A phenylalanine on a β-strand, flanked by two others and close to an arginine-rich loop, marks the site on this cold shock domain-containing protein from Bradyrhizobium. The binder is an antibody Fv. All structures and binding outcomes here are computed predictions, untested by experiment.

Target: MPKGMVKLFKEDKGFGFIKPDTGGEDIFFHVTSLLPGVTPRPGDRVTFELGVDRRTGRSRADKVMMG

Starting design: VH: EVQLVESGGGLVQPGGSLRLSCAASGFTFRKHIMNWVRQAPGKGLEWVGEILVILGVVTTHYAESVKGRFTISRDDSKNSLYLQMNSLKTEDTAVYYCARIGGSPYSEYWGEDPGDPWGQGTTVTVSS VL: DIVMTQTPLSLSVTPGQPASISCKSSQSLLDYDGYNNLNWVLQKPGQSPQRLIYEASNRDSGVPDRFSGSGSGTDFTLKISRVEAEDVGVYYCMQSLKPLTFGQGTKLEIK

The two are predicted to dock like this:
Amino acid sequence: MPKGMVKLFKEDKGFGFIKPDTGGEDIFFHVTSLLPGVTPRPGDRVTFELGVDRRTGRSRADKVMMG
Amino acid sequence: EVQLVESGGGLVQPGGSLRLSCAASGFTFRKHIMNWVRQAPGKGLEWVGEILVILGVVTTHYAESVKGRFTISRDDSKNSLYLQMNSLKTEDTAVYYCARIGGSPYSEYWGEDPGDPWGQGTTVTVSS
Amino acid sequence: DIVMTQTPLSLSVTPGQPASISCKSSQSLLDYDGYNNLNWVLQKPGQSPQRLIYEASNRDSGVPDRFSGSGSGTDFTLKISRVEAEDVGVYYCMQSLKPLTFGQGTKLEIK
């Protein structure tokens, strides 16, 4: 399962980015992809599913959970 | 600045093969879903297929009308997209466009042009 | 596949008059994030297609503000407040929620 560390979270805009453990580009997430109870802060370790953001054509993180 | 240029079109007999190329410039090619779209003479736009790469995993999807006959590939080191067309039929006659899907309120983070460019097209004619 | 249906299929408009094009999808185009994945594309005579509107209502850079998009879910509209001669061509709605599908196109002519 893909893992990474939250790089930033723009709470007022409802999205953030994860630095993946595998390296490469940062991975976008939207607040609607957070599992219930997840409140990400920079430096938090997270596990997620990889998806595609068809608006940007880039990877995104879905079902984001702590740990 | 952002540019897509198709090439490789031509006249081919039914049952033949043809390989189209699309040269990309002005953006980070490997990051984007790339599409082939075609337009038969006097007709509307028809999606042919897409290719995307997520963490080294290549995924392709095709319209039912071309599945099993057409193959999309990319060479990120050359910023190039390809369409290999096999077992061509007269109904494959069209102008073929490559297109990037893009544009998002998040484009600023990636430092990218939000445009959604299409190439100029390359003509494929399948005829005896 | 998501079926996109445009009406009308052709328009003949006097310069300076408004134009309106409707697009209906067979499925909601709202994604989980709440964005409408509906695009408007113009193909001018002899040219390749060019996107005008993304996310139902956002104009691409360089698109005149006389073009406006609206709608949500399954029902979308493109309006041109004052048609100009350079607006002629075929307008397509295109959904990008799933692999792309297009409406039949609406040919805009000047009378």

Numbering is sequential along each chain. Binder residues are marked VH or VL, and unmarked residues are the target's. Each mutant is made from the parent, the best design so far, and replaces it only by outperforming it.

## Mutant 1

Problem: VH Tyr109 lies against Leu8 and Phe17 and hydrogen-bonds to Asp26. VL Asp33 hydrogen-bonds to His30 and Thr32 and pairs with Arg55 and Arg60. What do VH Y109L and VL D33N do?

Solution: Predicted affinity is about unchanged. No reliable pose emerges to explain why losing a ring and a charge matters so little.

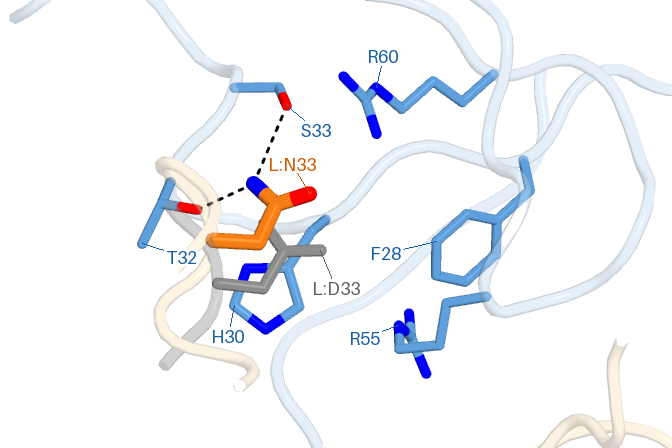
VL D33N near His30, Thr32, Arg55 and Arg60, with the old side chain gray, the new orange and the target blue. These views use one predicted model apiece and draw its polar contacts as dashes; the discussion ignores those that don't recur across predictions.

## Mutant 2

Problem: VH His32 grazes Thr56, Gly57 and Arg58, while VL Pro99 grazes Arg54. How do VH H32Y and VL P99M fare?

Solution: The mutant roughly matches the parent in silico. Its placement is too uncertain to interpret.

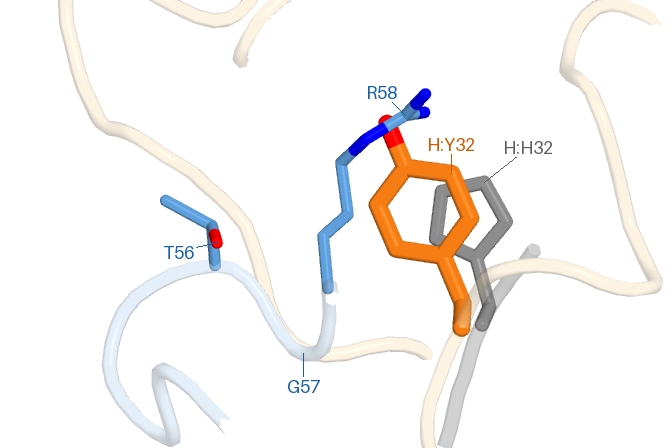
VH H32Y beside Thr56, Gly57 and Arg58.

## Mutant 3

Problem: VH H32F replaces the same histidine, and VL Y32P removes a ring that brushes Thr32. What follows?

Solution: This mutant far outperforms the parent in silico and replaces it. VH Phe32 rests against Arg58, VH Arg30 gains a salt bridge to Glu25, and VL Pro32 only brushes Thr32. A nonpolar ring may suit arginine's flat face, though either mutation could be responsible.

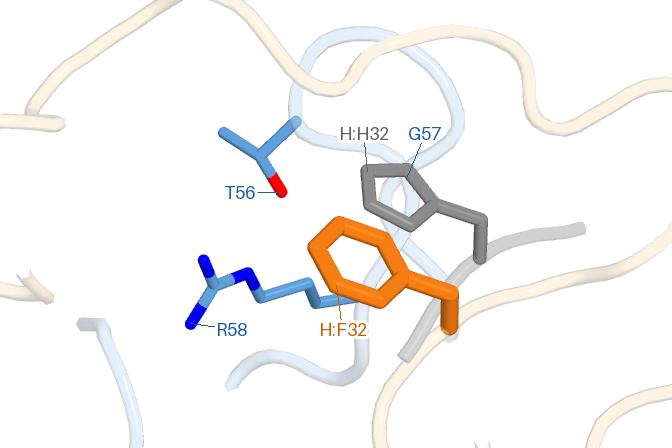
VH H32F beside Thr56, Gly57 and Arg58.

## Mutant 4

Problem: VH Thr28 skims Glu25, VH Leu55 contacts Leu50, and VL Tyr35 and VL Pro99 meet Arg55 and Arg54, respectively. What comes of VH T28R and L55I with VL Y35Q and P99D?

Solution: They are expected to reduce affinity. VH Arg28 pairs with Glu25 but sits near Arg58, and the other three positions lose their packing. Repulsion and lost contact may outweigh the new salt bridge.

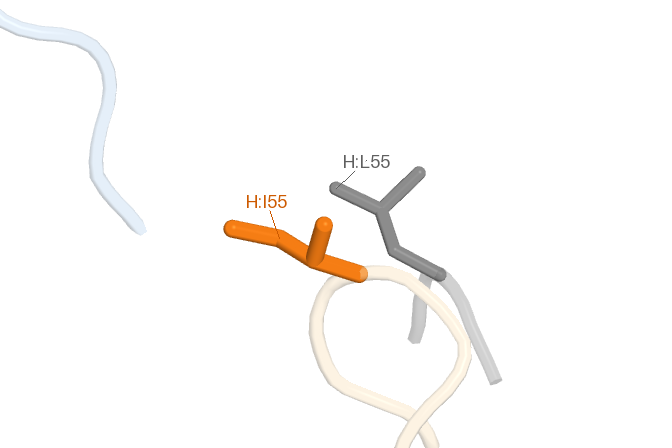
VH L55I, with the parent overlaid on the new pose and no target residue close enough to draw.

## Mutant 5

Problem: VH Thr59 grazes Val52, VH Gly102 skims Arg54 through Gly57, and VL Asn37 brushes Arg55, where VL Tyr35 rests. What about VH T59V and G102E with VL Y35E and N37W?

Solution: The combination underperforms in silico. VH Glu102 pairs with Arg58, VL Glu35 hydrogen-bonds to His30, and VL Trp37 meets Arg55. However, the pose shifts and VH Phe32 leaves Arg58, so the additions may come at the expense of existing packing.

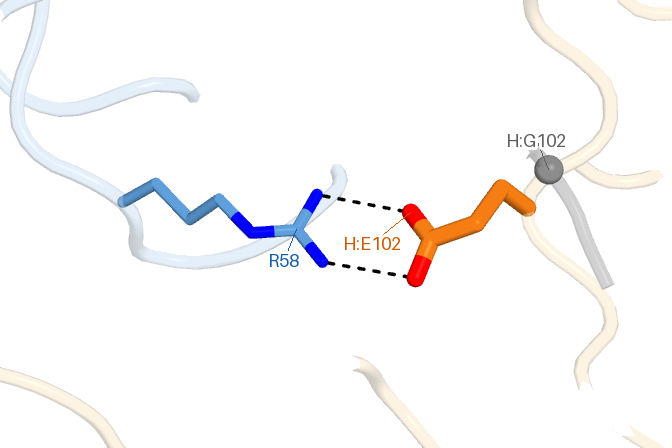
VH G102E near Arg58, with the parent overlaid on the new pose.

## Mutant 6

Problem: VH Tyr109 covers Leu8, Phe15 and Phe17, and VL Ser96 contacts Arg54. What do VH Y109V and VL S96W do?

Solution: They are expected to reduce affinity sharply. No dependable pose results, but valine may be too short for this hydrophobic patch, or tryptophan too bulky beside Arg54.

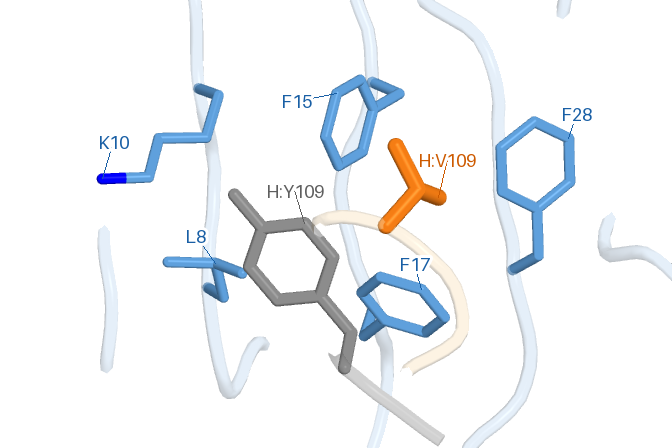
VH Y109V overlaid on the parent's pose, near Leu8, Phe15 and Phe17.

## Mutant 7

Problem: VH Ile54 lies against Leu50 and Ser59, and VH Gly103 skims Thr56. How do VH I54V and G103Q fare?

Solution: In silico, the pair underperforms. VH Val54 meets Val52 instead, and VH Gln103 only brushes Arg55. VH Ile33 loses its backbone hydrogen bond to Gly57, suggesting a looser fit.

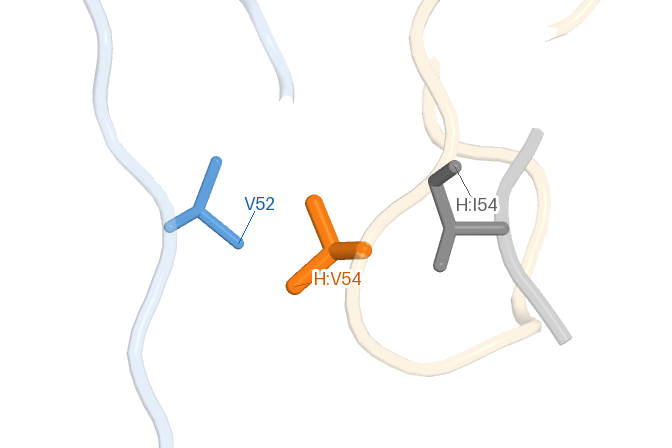
VH I54V near Val52, with the parent overlaid on the new pose.

## Mutant 8

Problem: VH Lys31 contacts Glu25, VH Phe32 meets Arg58, VH Ile54 touches Leu50 and Ser59, and VL Tyr35 meets Arg55. What follows VH K31R, F32H and I54V with VL Y35F?

Solution: The mutant greatly underperforms in silico. VH Val54 and VL Phe35 still pack, but VH His32 only grazes Arg58. VH Arg31 pairs with Glu25, while VH Arg30 loses that pairing. Reverting the phenylalanine plausibly contributes.

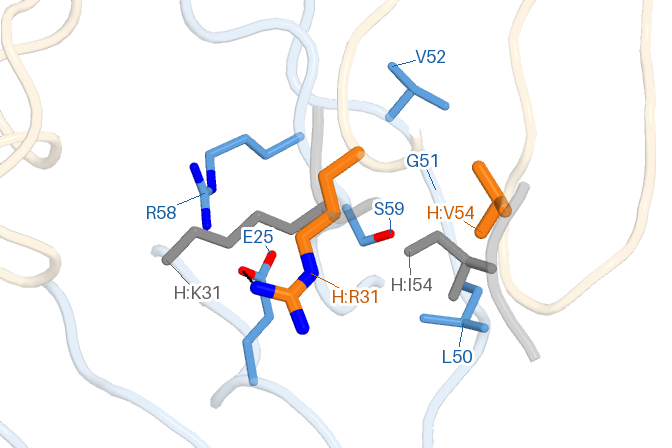
VH K31R and I54V with Glu25, Leu50, Val52 and Arg58.

## Mutant 9

Problem: VH Phe32, VH Leu55 and VL Pro99 contact Arg58, Leu50 and Arg54, respectively, and VH Gly103 skims Thr56. What about VH F32M, L55V and G103E with VL P99A?

Solution: A large reduction in affinity is expected. Without a trustworthy pose, the cause stays open.

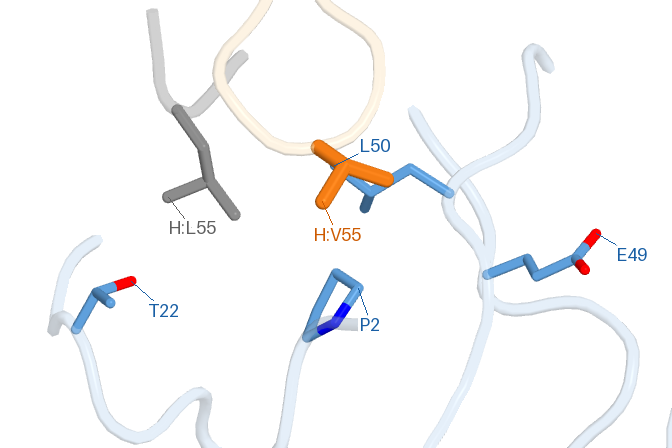
VH L55V overlaid on the parent's pose, near Glu49 and Leu50.

## Mutant 10

Problem: VH Ser107 has no lasting contact, while VH Tyr109 covers Leu8, Phe15 and Phe17. What do VH S107L and Y109H do?

Solution: They are expected to enhance affinity, and this mutant becomes the parent. VH Leu107 reaches Thr56. VH His109 keeps Leu8 and Phe17 and hydrogen-bonds to Asp26. Nearby, VH Tyr106 gains a hydrogen bond to Asp53, and VH Trp110 one to the Asp26 backbone. Together, added packing and a smaller polar ring may seat CDR-H3 better.

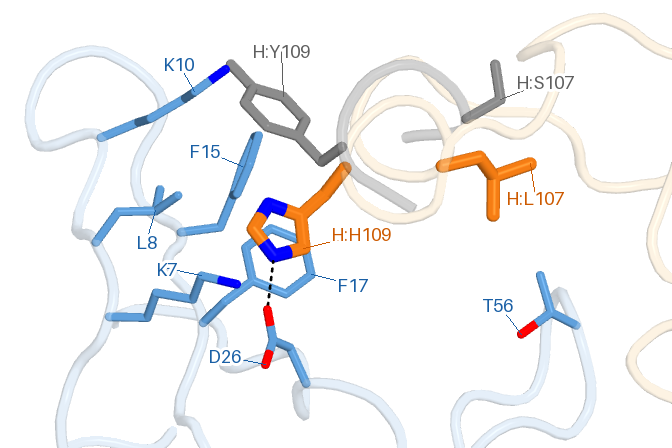
VH Y109H and S107L with Leu8, Phe17, Asp26 and Thr56.

## Mutant 11

Problem: VH Lys31 pairs with Glu25 and contacts Arg58, while VH His109 engages Leu8, Phe17 and Asp26. How do VH K31W and H109F fare?

Solution: The pair underperforms by a wide margin in silico. VH Trp31 hydrogen-bonds to Glu25 but cannot form a salt bridge. VH Phe109 covers the hydrophobic patch, yet both CDR-H3 hydrogen bonds to Asp26 disappear, a likely cost.

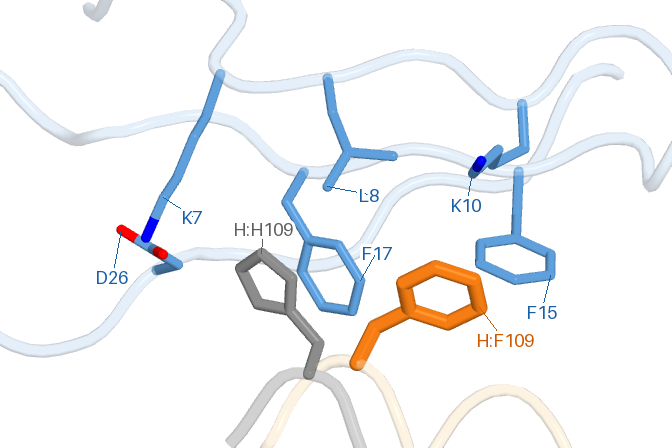
VH H109F near Leu8, Phe15, Phe17 and Asp26.

## Mutant 12

Problem: VH Phe32, VH Ile33 and VH Leu107 contact Thr56, VH Ile33 also meets Gly57, and VL Glu55 pairs with Arg55. What follows VH F32V, I33T and L107I with VL E55L?

Solution: Reduced affinity is expected. VH Ile107 keeps Thr56, but VH Val32 and VH Thr33 merely graze Gly57, and VL Leu55 meets Arg55 without a countercharge. Thinner packing and the lost salt bridge probably contribute.

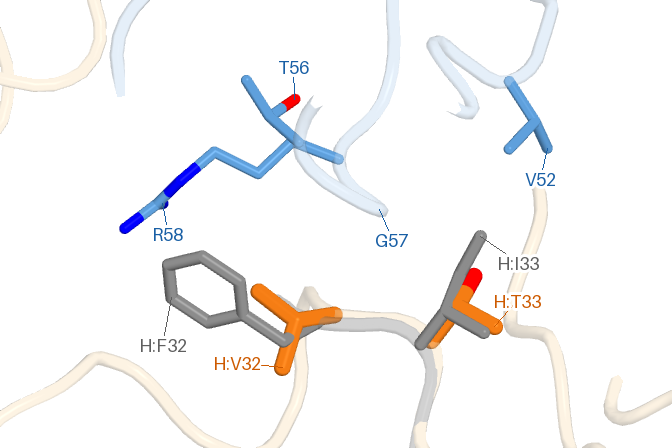
VH I33T and F32V near Thr56, Gly57 and Arg58, with the parent overlaid on the new pose.

## Mutant 13

Problem: VH Ile33 rests on Thr56 and Gly57, and VH Gly102 brushes Arg55. What do VH I33L and G102A do?

Solution: The mutant falls far short of the parent, underperforming in silico. VH Leu33 contacts Gly57 and hydrogen-bonds to its backbone but leaves Thr56, while VH Ala102 grazes Arg55 and Thr56. These small changes do not readily explain so large a loss.

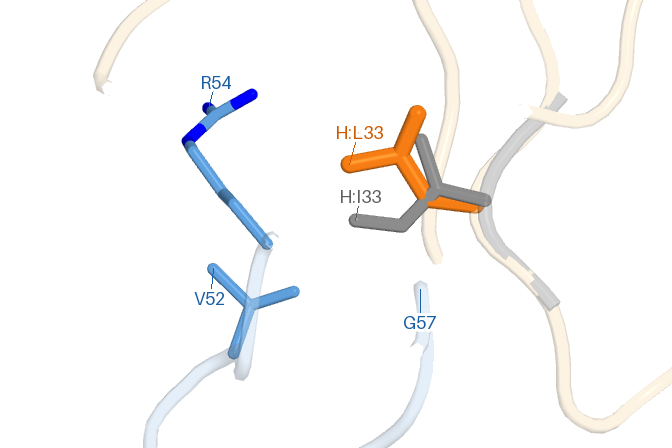
VH I33L near Val52, Arg54 and Gly57, with the parent overlaid on the new pose.

## Mutant 14

Problem: VH Lys31 engages Glu25 and Arg58, and VL Tyr35 hydrogen-bonds to His30 and contacts Arg55. VH Leu55 and VL Pro99 now lack stable contacts. What about VH K31T and L55G with VL Y35L and P99G?

Solution: The set outperforms in silico and is carried forward. VH Thr31 hydrogen-bonds to Arg58, and VH Phe32 regains its contact there. VL Leu35 only brushes Arg55, and neither glycine engages the target. Removing a positive charge beside Arg58 may help, though that change is not tested alone.

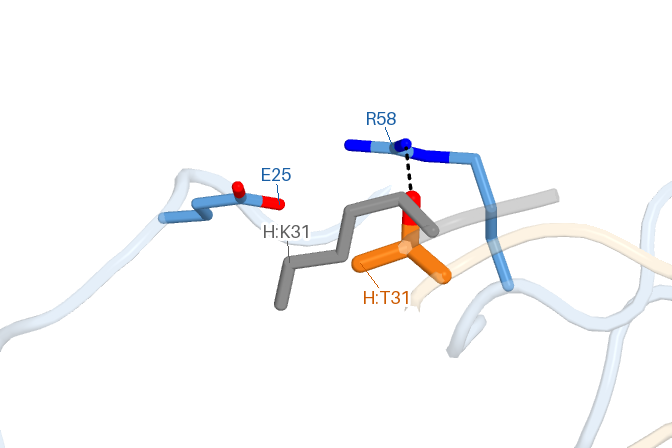
VH K31T with Glu25 and Arg58.

## Mutant 15

Problem: VH Gly102 skims Arg55 and Thr56, while VH His109 engages Leu8, Phe17 and Asp26. How do VH G102V and H109Y fare?

Solution: They are expected to reduce affinity greatly. VH Tyr109 keeps those partners and adds a hydrogen bond to Lys7, but VH Val102 makes no lasting contact and VH Ile33 loses Thr56. Extra bulk at either position may unseat CDR-H1.

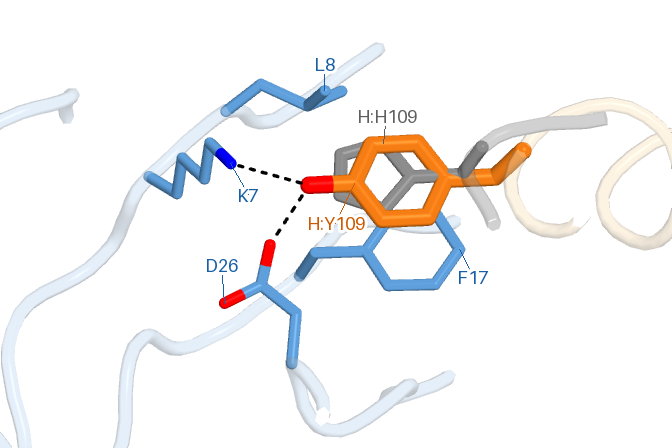
VH H109Y with Lys7, Leu8, Phe17 and Asp26.

## Mutant 16

Problem: VH Phe32 and VH Ile33 together hold Thr56 through Arg58, VH His109 hydrogen-bonds to Asp26, and VL Leu35 brushes Arg55. What follows VH F32L, I33Y and H109Y with VL L35Q?

Solution: In silico, this mutant underperforms heavily. VH Leu32 contacts Val52, Arg58 and Ser59, VH Tyr109 reaches Lys7, and VL Gln35 meets Arg55. But VH Tyr33 trades Thr56 and Gly57 for Arg54, and VH Thr31 loses Arg58, suggesting that the rearranged CDR-H1 fits less well.

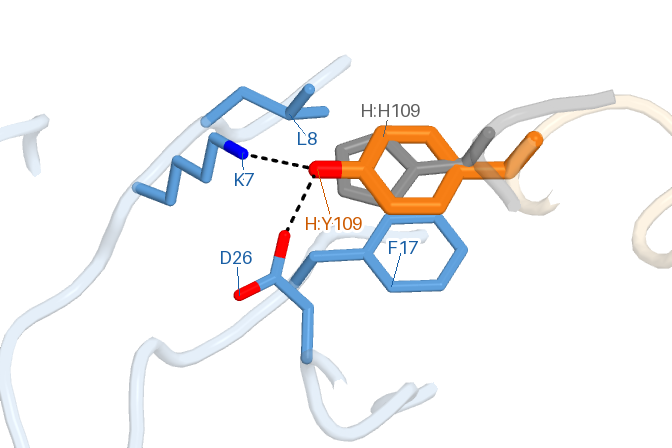
VH H109Y beside Lys7, Leu8, Phe17 and Asp26.

## Mutant 17

Problem: VH Thr31 hydrogen-bonds to Arg58, and VH His109 to Asp26. What do VH T31R and H109Y do?

Solution: Affinity is expected to fall steeply. VH Arg31 pairs with Glu25 but brings positive charge beside Arg58. VH Tyr109 again reaches Lys7, while VH Phe32 loses Arg58 and VH Ile33 its backbone bond to Thr56. Repulsion, the larger ring or both may be responsible.

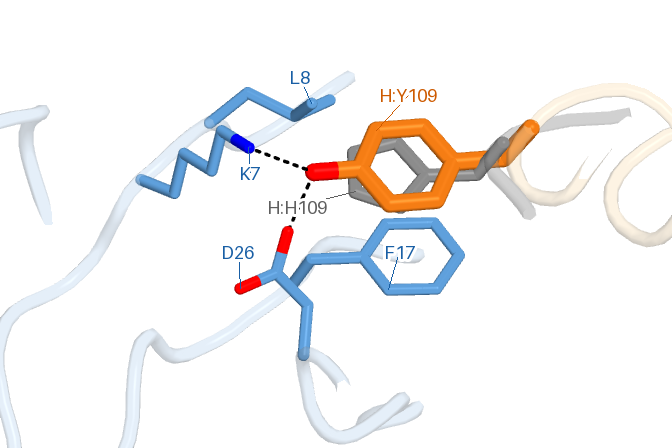
VH H109Y near Lys7, Leu8, Phe17 and Asp26.

## What the target wants

Mutant 14 is the overall best and far outperforms the starting design in silico. It carries VH K31T, H32F, L55G, S107L and Y109H, with VL Y32P, Y35L and P99G.

Final design: VH: EVQLVESGGGLVQPGGSLRLSCAASGFTFRTFIMNWVRQAPGKGLEWVGEILVIGGVVTTHYAESVKGRFTISRDDSKNSLYLQMNSLKTEDTAVYYCARIGGSPYLEHWGEDPGDPWGQGTTVTVSS VL: DIVMTQTPLSLSVTPGQPASISCKSSQSLLDPDGLNNLNWVLQKPGQSPQRLIYEASNRDSGVPDRFSGSGSGTDFTLKISRVEAEDVGVYYCMQSLKGLTFGQGTKLEIK

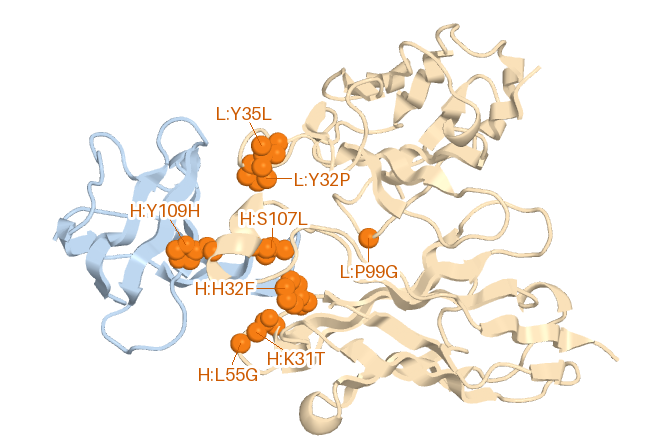
The final complex, with the target pale blue, the binder pale orange and side chains that differ from the start as orange spheres.

Because mutations always come in groups, individual preferences are inferences. In CDR-H1, the predictions favor a small neutral hydrogen bonder, VH Thr31, beside Arg58, a nonpolar ring, VH Phe32, against Thr56 and Arg58, and a branched hydrophobe, VH Ile33, along Thr56 and Gly57.

In CDR-H3, they favor the aromatics VH Tyr106 and VH Trp110 over Phe17 and Phe28, aliphatic VH Leu107 on Thr56, and compact, polar VH His109 spanning Leu8, Phe17 and Asp26. The acidic VL Asp33 and VL Glu55 complement Arg60 and Arg55, respectively.

The predictions disfavor combinations that put arginine or tryptophan at VH 31, replace VH Phe32, VH Ile33 or VH His109, or enlarge VH Gly102. An extra salt bridge or hydrogen bond does not by itself predict stronger binding.